# Designing a minibinder against a PadR family regulator

A tyrosine on a target helix, able both to pack and to hydrogen-bond, marked this site on a PadR family transcriptional regulator from Oscillibacter. The structures and binding effects described here, however plausible, were computed and not measured.

Target sequence: MGNGGPMTEAMYYALLALTVPSHGYQLMSAVARASRGRVQMGPGTLYGVLNRMENEKLIEIVQDDGRRKTYAVTAAGRAALRAETQRLRAMLDDQERWKEERKCLTGPEETE

Starting minibinder, 63 residues: NRILRALLSILDIIEAILAPKIERVMEQGDSEAAEEEGSRLFYAFDPVMDAKNEVREQLAAEQ

That tyrosine, target Tyr25, met the binder's first helix. The second helix extended from target Arg67, Arg68 and Lys69 to target Pro43 and Tyr47. Each round was compared with the best design so far, called the reference.

## 1. Ala34→Pro/Phe45→Asp/Asp46→Leu

The predicted effect of Ala34→Pro/Phe45→Asp/Asp46→Leu on affinity was severely detrimental. Binder Phe45 had rested on target Pro43 and Gly44, and binder Asp46 had formed a salt bridge with target Lys69. The variant could not be placed reliably. Lost packing, lost charge pairing or a proline in the helix could each have been responsible.

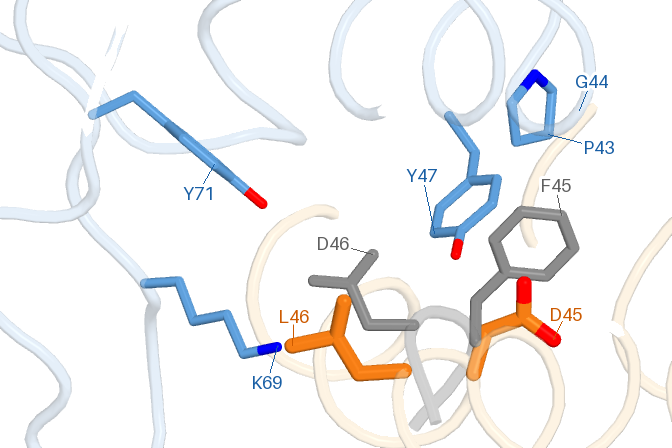
Phe45→Asp/Asp46→Leu overlaid on the earlier pose near target Pro43 and Lys69, with old side chains gray, new ones orange and target residues blue. Throughout, dashed lines are the polar contacts of just the one model drawn; the text counts only contacts that most of the models share.

## 2. Ser39→Asp

There was reason to expect that Ser39→Asp weakened binding. The serine had lain against target Arg68; aspartate formed a salt bridge there and hydrogen-bonded to target His23. However, binder Glu36 lost its own bridge to that arginine, and the first helix lost contacts with target Tyr25. The new interactions apparently came at too high a price.

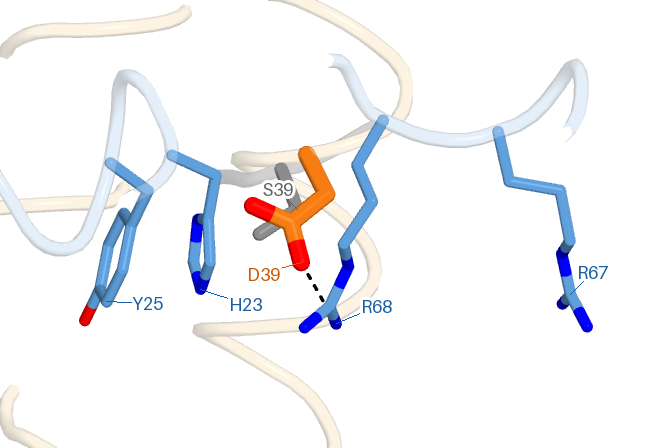
Ser39→Asp beside target His23, Tyr25 and Arg68.

## 3. Glu23→Tyr/Ala34→Pro/Phe45→Tyr

The Glu23→Tyr/Ala34→Pro/Phe45→Tyr variant was predicted to bind less strongly. Both new tyrosines kept contact with target Pro43, and binder Tyr45 hydrogen-bonded to the backbone of target Gly44. Some packing on target Tyr25 and Met28 disappeared, as did a salt bridge to target Arg68. Proline may have strained the helix, but was never tested alone.

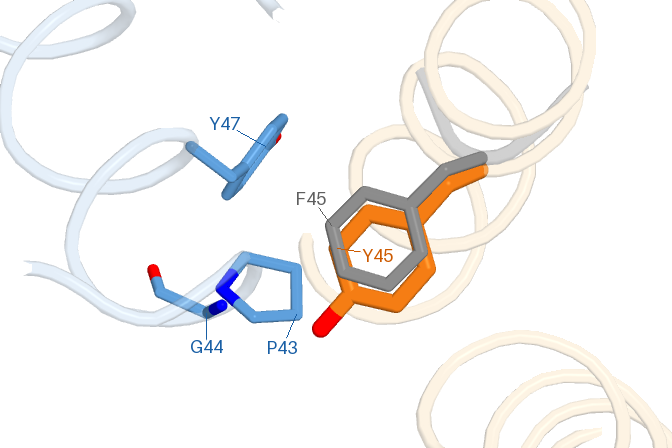
Phe45→Tyr beside target Pro43, Gly44 and Tyr47.

## 4. Phe42→His

Modelled binding by the Phe42→His variant trailed that of the reference. Phenylalanine had nestled among target Gly24, Tyr25, Met28, Pro43 and Leu46, whereas histidine reached only the glycine. A smaller, more polar ring seemed poorly suited to this largely nonpolar patch.

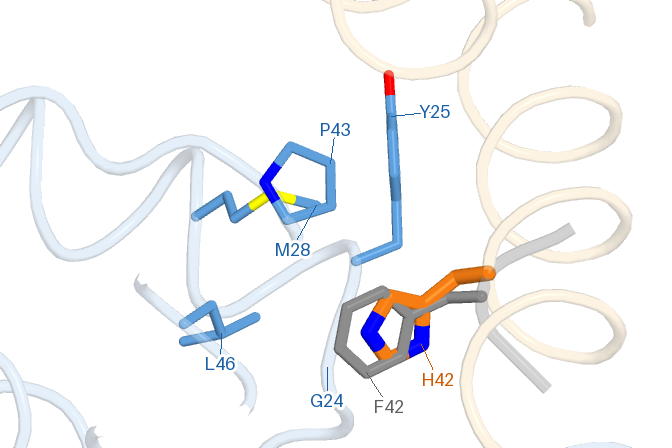
Phe42→His among target Gly24, Tyr25, Met28, Pro43 and Leu46.

## 5. Arg5→Tyr/Met26→Tyr/Ala44→Gln

The binder received Arg5→Tyr/Met26→Tyr/Ala44→Gln. The computed outcome was improved binding, and this variant replaced the starting design as the reference. Binder Tyr26 kept methionine's backbone hydrogen bond to target Tyr25 and its packing on target Tyr25 and Met28, while also reaching target Ser29. The broader ring was a plausible cause, since the other edited positions made no lasting target contact, though it was not isolated.

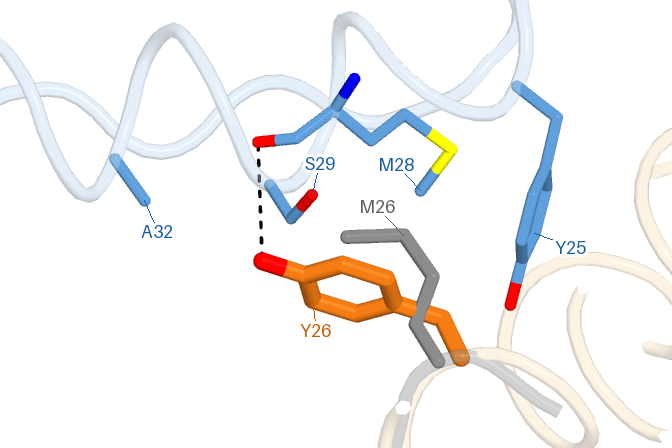
Met26→Tyr beside target Tyr25, Met28 and Ser29.

## 6. Ser39→Gly

No effect on affinity was expected from Ser39→Gly, and serine stayed. It had hydrogen-bonded to target His23 and leaned on target Arg68, both of which glycine only grazed. Binder Val25 gained a backbone hydrogen bond to target Tyr25, so serine's contacts were perhaps compensated, or worth little.

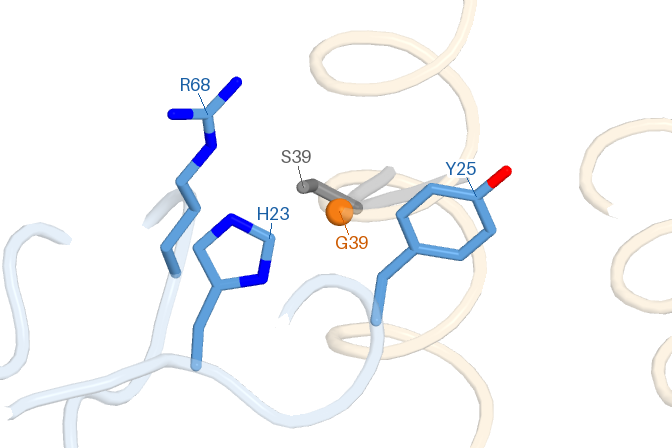
Ser39→Gly near target His23, Tyr25 and Arg68.

## 7. Glu35→Thr/Gly38→Val/Ser39→Met

There was reason to expect much weaker binding from Glu35→Thr/Gly38→Val/Ser39→Met. Binder Glu35 had hydrogen-bonded to target His23 and Gln26, and binder Gly38 had brushed target Tyr25. No dependable pose emerged, so crowding by the larger valine and methionine remained a conjecture.

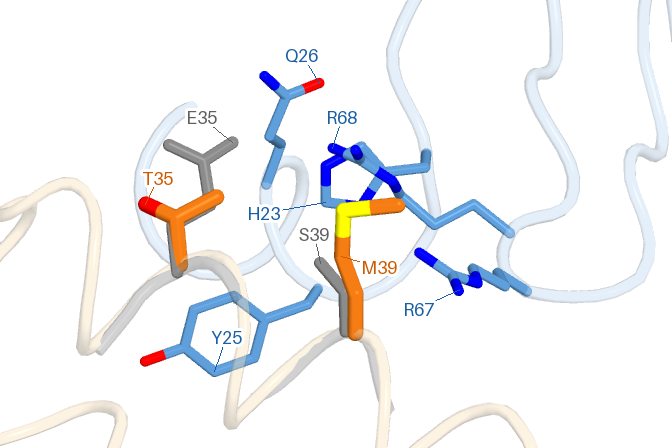
Glu35→Thr/Ser39→Met overlaid on the earlier pose near target His23, Gln26 and Arg68.

## 8. Pro47→Asn

Predicted binding by the Pro47→Asn variant surpassed that of the reference, and the edit was kept. The proline had made no stable target contact, and asparagine only skimmed target Lys69. However, binder Asp50 gained a salt bridge to that lysine, and binder Phe42 regained target Met28. Proline lacks the amide hydrogen that helices use for bonding, so its removal may have let the helix settle.

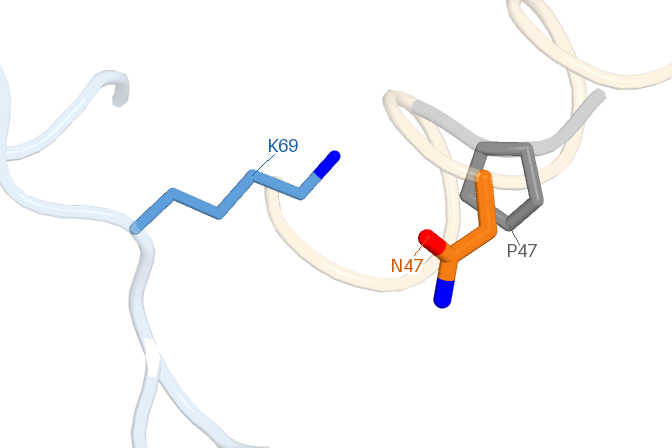
Pro47→Asn near target Lys69.

## 9. Tyr26→Phe/Glu36→Ile/Asp46→Asn

The edits were Tyr26→Phe/Glu36→Ile/Asp46→Asn. Computed binding was essentially unchanged, and the reference stood. Binder Phe26 reproduced tyrosine's contacts, suggesting that the hydroxyl was dispensable, while position 36 stayed peripheral. Target Lys69 lost its salt bridges to binder positions 46 and 50. A new bridge from binder Glu35 to target Arg68, and packing of binder Phe42 on target Leu50, may have compensated.

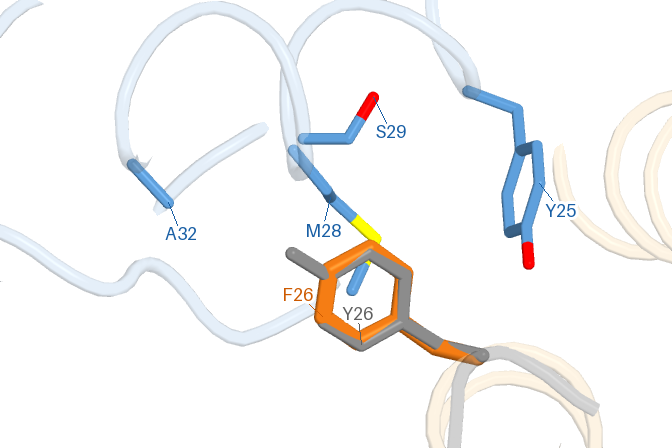
Tyr26→Phe beside target Tyr25, Met28 and Ser29.

## 10. Gly38→Thr/Ser39→His/Phe45→Trp

The modelled effect of Gly38→Thr/Ser39→His/Phe45→Trp on affinity was strongly detrimental. The original residues had faced target Tyr25, Arg68 and Pro43, respectively. Every replacement was larger, which suggested overcrowding, but without a trustworthy pose no single edit could be blamed.

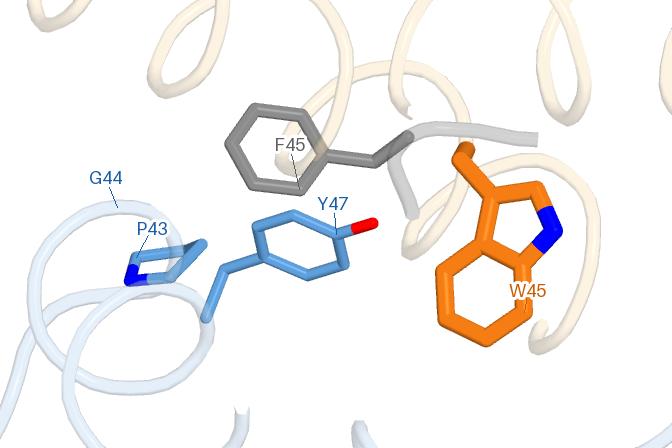
Phe45→Trp beside target Pro43, Gly44 and Tyr47.

## 11. Glu35→Asn/Gly38→Thr/Asp46→Leu

Glu35→Asn/Gly38→Thr/Asp46→Leu was expected to make binding far weaker. Binder Asn35 and Thr38 now pressed against target Tyr25, which lost packing with binder Ile22 and Phe42 and its hydrogen bond with binder Tyr26. Filling the space beside glycine may have displaced these partners. Binder Leu46 also gave up aspartate's salt bridge to target Lys69 and hydrogen bond to target Tyr71.

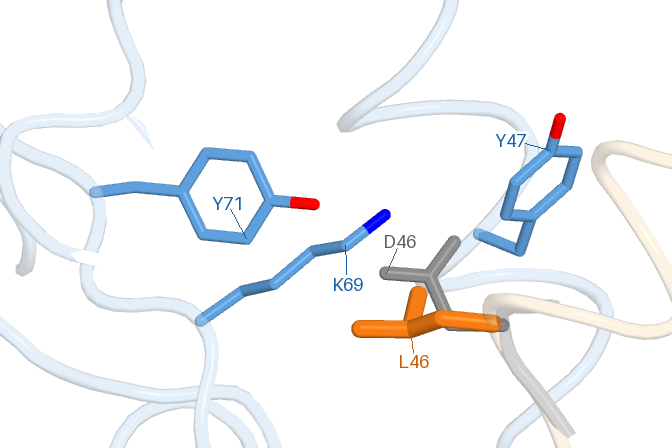
Asp46→Leu beside target Tyr47, Lys69 and Tyr71.

## 12. Val25→Trp/Tyr43→Asp/Asp50→Arg

The Val25→Trp/Tyr43→Asp/Asp50→Arg variant was predicted to bind much less strongly. Binder Tyr43 had hydrogen-bonded to target Asp64 and lain along target Gly66 through Lys69; aspartate covered less, despite pairing with the lysine. Binder Arg50 bridged to target Glu54, but forfeited hydrogen bonding to target Tyr47 and put positive charge beside target Lys69. Lost coverage and repulsion may both have contributed.

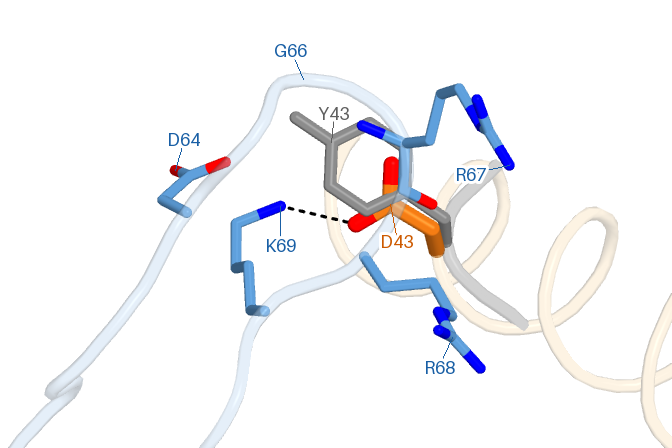
Tyr43→Asp beside target Asp64 and Gly66 through Lys69.

## 13. Glu23→Leu/Glu36→Trp/Ser39→Met

Computed binding by the Glu23→Leu/Glu36→Trp/Ser39→Met variant fell short of the reference. Binder Leu23 still met target Pro43, and binder Trp36 found no steady partner. Binder Met39 spread from target Arg68 onto His23, while binder Asp46 lost its hydrogen bond to target Tyr71. Bulk at position 39 was again a possible cause.

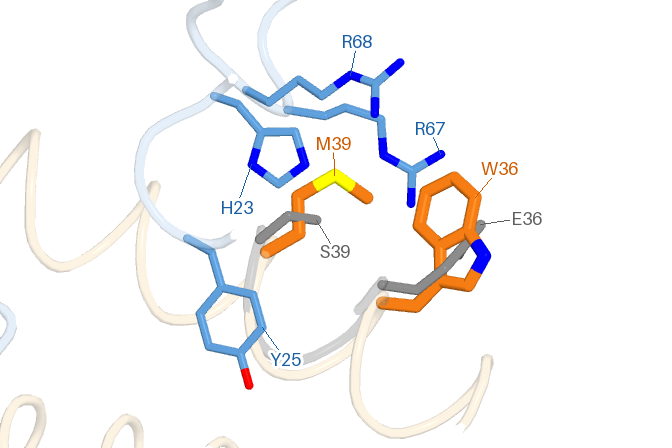
Glu36→Trp/Ser39→Met near target His23, Arg67 and Arg68.

## 14. Ala34→Asn

Ala34→Asn was introduced, with no appreciable change in predicted binding, and was not retained. Both side chains only brushed target Tyr25, consistent with a position at the rim of the interface.

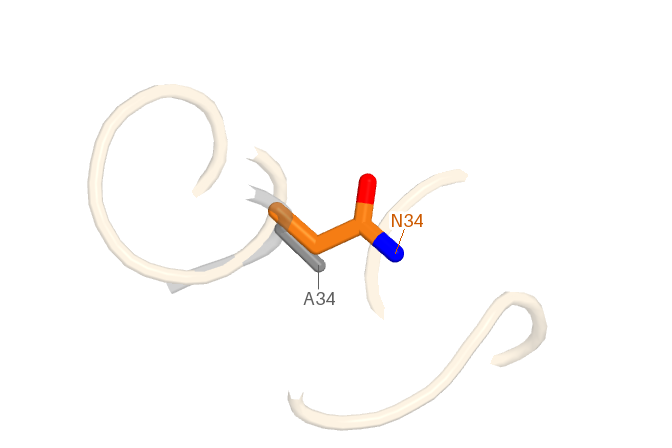
Ala34→Asn, with no target residue close enough to draw.

## 15. Met49→Phe

The computed effect of Met49→Phe on affinity was highly detrimental. Both residues lay against target Tyr47, but with phenylalanine, binder Asn53 lost its hydrogen bond to that tyrosine and binder Tyr43 lost packing on target Asp64. A rigid ring may have shifted the helix where flexible methionine had fitted.

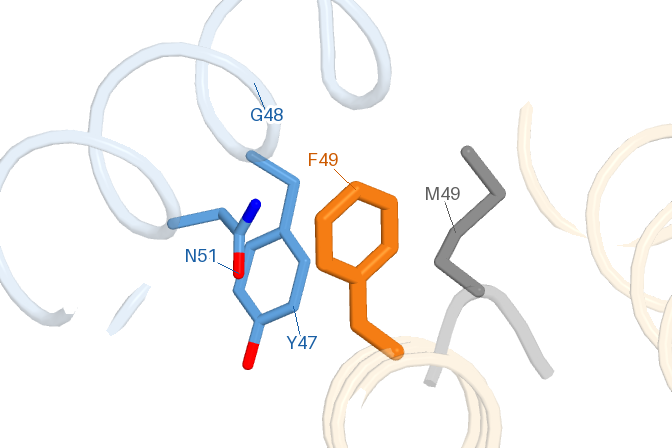
Met49→Phe beside target Tyr47, Gly48 and Asn51.

## 16. Leu7→Arg

There was reason to expect that Leu7→Arg made binding neither stronger nor weaker. Neither residue steadily engaged the target, which probably explained why the added charge was tolerated. Leucine stayed.

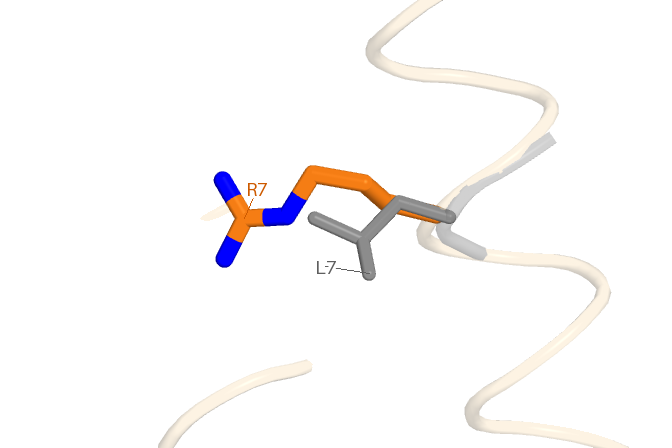
Leu7→Arg, with no target residue within drawing range.

## 17. Glu23→Leu/Glu36→Asp/Asp46→Ser

The Glu23→Leu/Glu36→Asp/Asp46→Ser variant was predicted to bind more strongly and became the reference. Binder Leu23 offered target Pro43 a nonpolar partner, while binder Asp36 remained marginal. Binder Ser46 kept contact with target Tyr47 but surrendered the bonds to target Lys69 and Tyr71. Meanwhile, binder Phe42 exchanged target Met28 for Tyr47 and Leu50. The small serine may have made room for this repacking, although no edit was isolated.

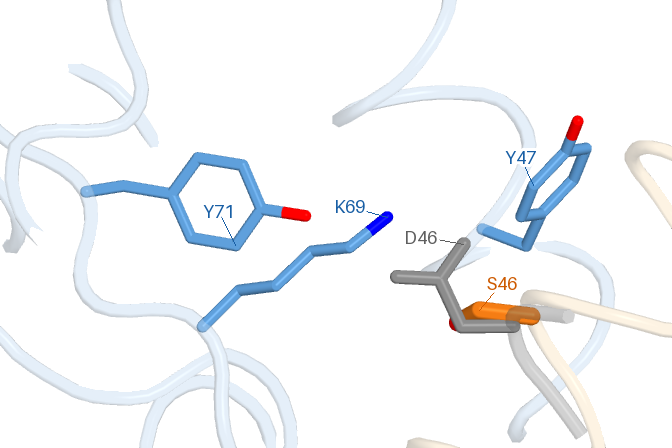
Asp46→Ser beside target Tyr47, Lys69 and Tyr71.

## 18. Ser39→Ile/Phe42→Thr/Ser46→Trp

Modelled binding by the Ser39→Ile/Phe42→Thr/Ser46→Trp variant lagged far behind the reference. Binder Thr42 retained only target Gly24 and Tyr25, while binder Trp46 took over target Pro43, Leu46, Tyr47 and Leu50. Either a ring supplied from the next helical turn was a poor substitute, or perhaps binder Ile39 crowded target His23 and Tyr25.

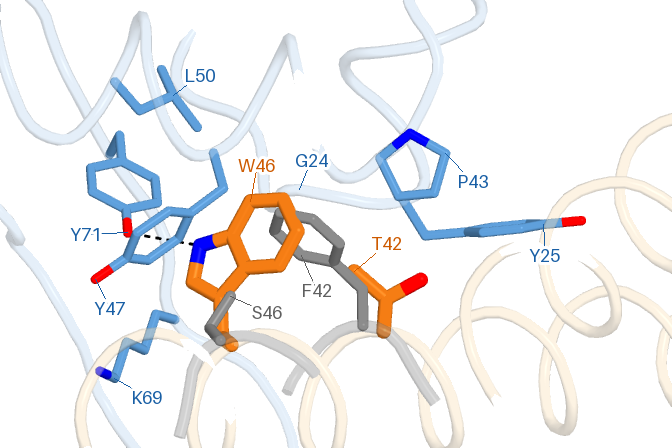
Phe42→Thr/Ser46→Trp among target Tyr25, Pro43, Tyr47 and Leu50.

## 19. Gln44→Ala

Gln44→Ala restored a starting residue. Predicted binding was about the same, so glutamine stayed. Neither residue held a target contact, though binder Glu35 left target Tyr25 and binder Arg40 approached the like-charged target Arg67. Glutamine had therefore probably contributed little in round 5.

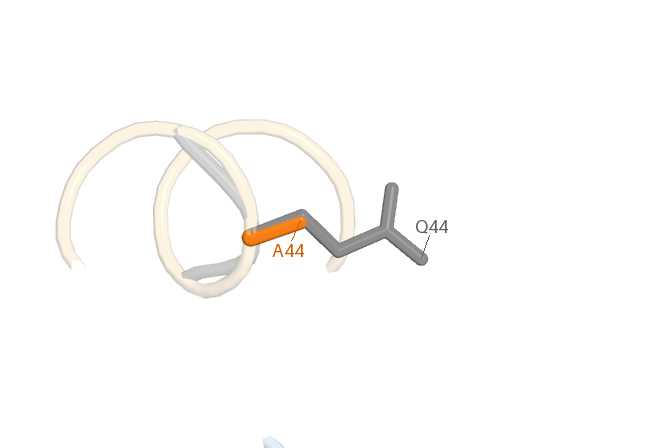
Gln44→Ala, with no target residue near enough to show.

## What this target wants from a binder

The best design came from round 17 and was predicted to bind far better than the start. It carried Arg5→Tyr/Glu23→Leu/Met26→Tyr/Glu36→Asp/Ala44→Gln/Asp46→Ser/Pro47→Asn.

Final sequence: NRILYALLSILDIIEAILAPKILRVYEQGDSEAAEDEGSRLFYQFSNVMDAKNEVREQLAAEQ

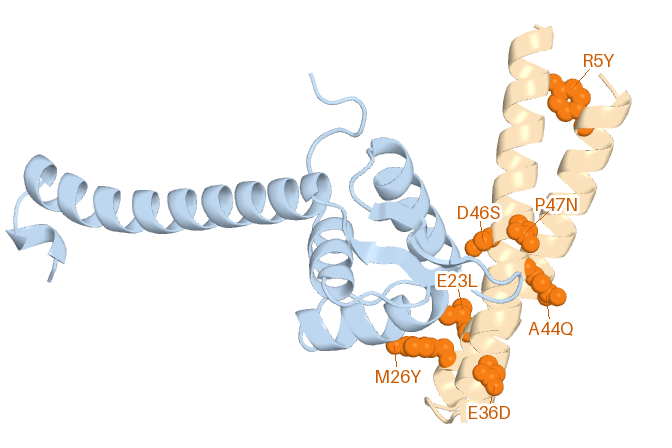
The final complex, with the target pale blue, the binder pale orange and side chains changed from the start as orange spheres.

The predictions favored a nonpolar center: binder Phe42 between target Tyr25 and Tyr47, an aromatic ring at binder position 26 over target Tyr25, Met28 and Ser29, and binder Ile22, Leu23 and Phe45 around target Pro43. On one flank, binder Tyr43 covered the target's arginine-bearing loop. On the other, flexible Met49 and hydrogen-bonding Asp50 and Asn53 of the binder held target Tyr47, with the aspartate also pairing with target Lys69.

On the binder, the predictions also favored small residues at 38 and 39, a small polar one at 46, and a second helix without proline at 34 or 47, although the evidence for 34, 38 and 46 came from combined edits. They argued against histidine at 42, phenylalanine at 49, aspartate at 39, and new contacts that displaced the existing partners of target Tyr25.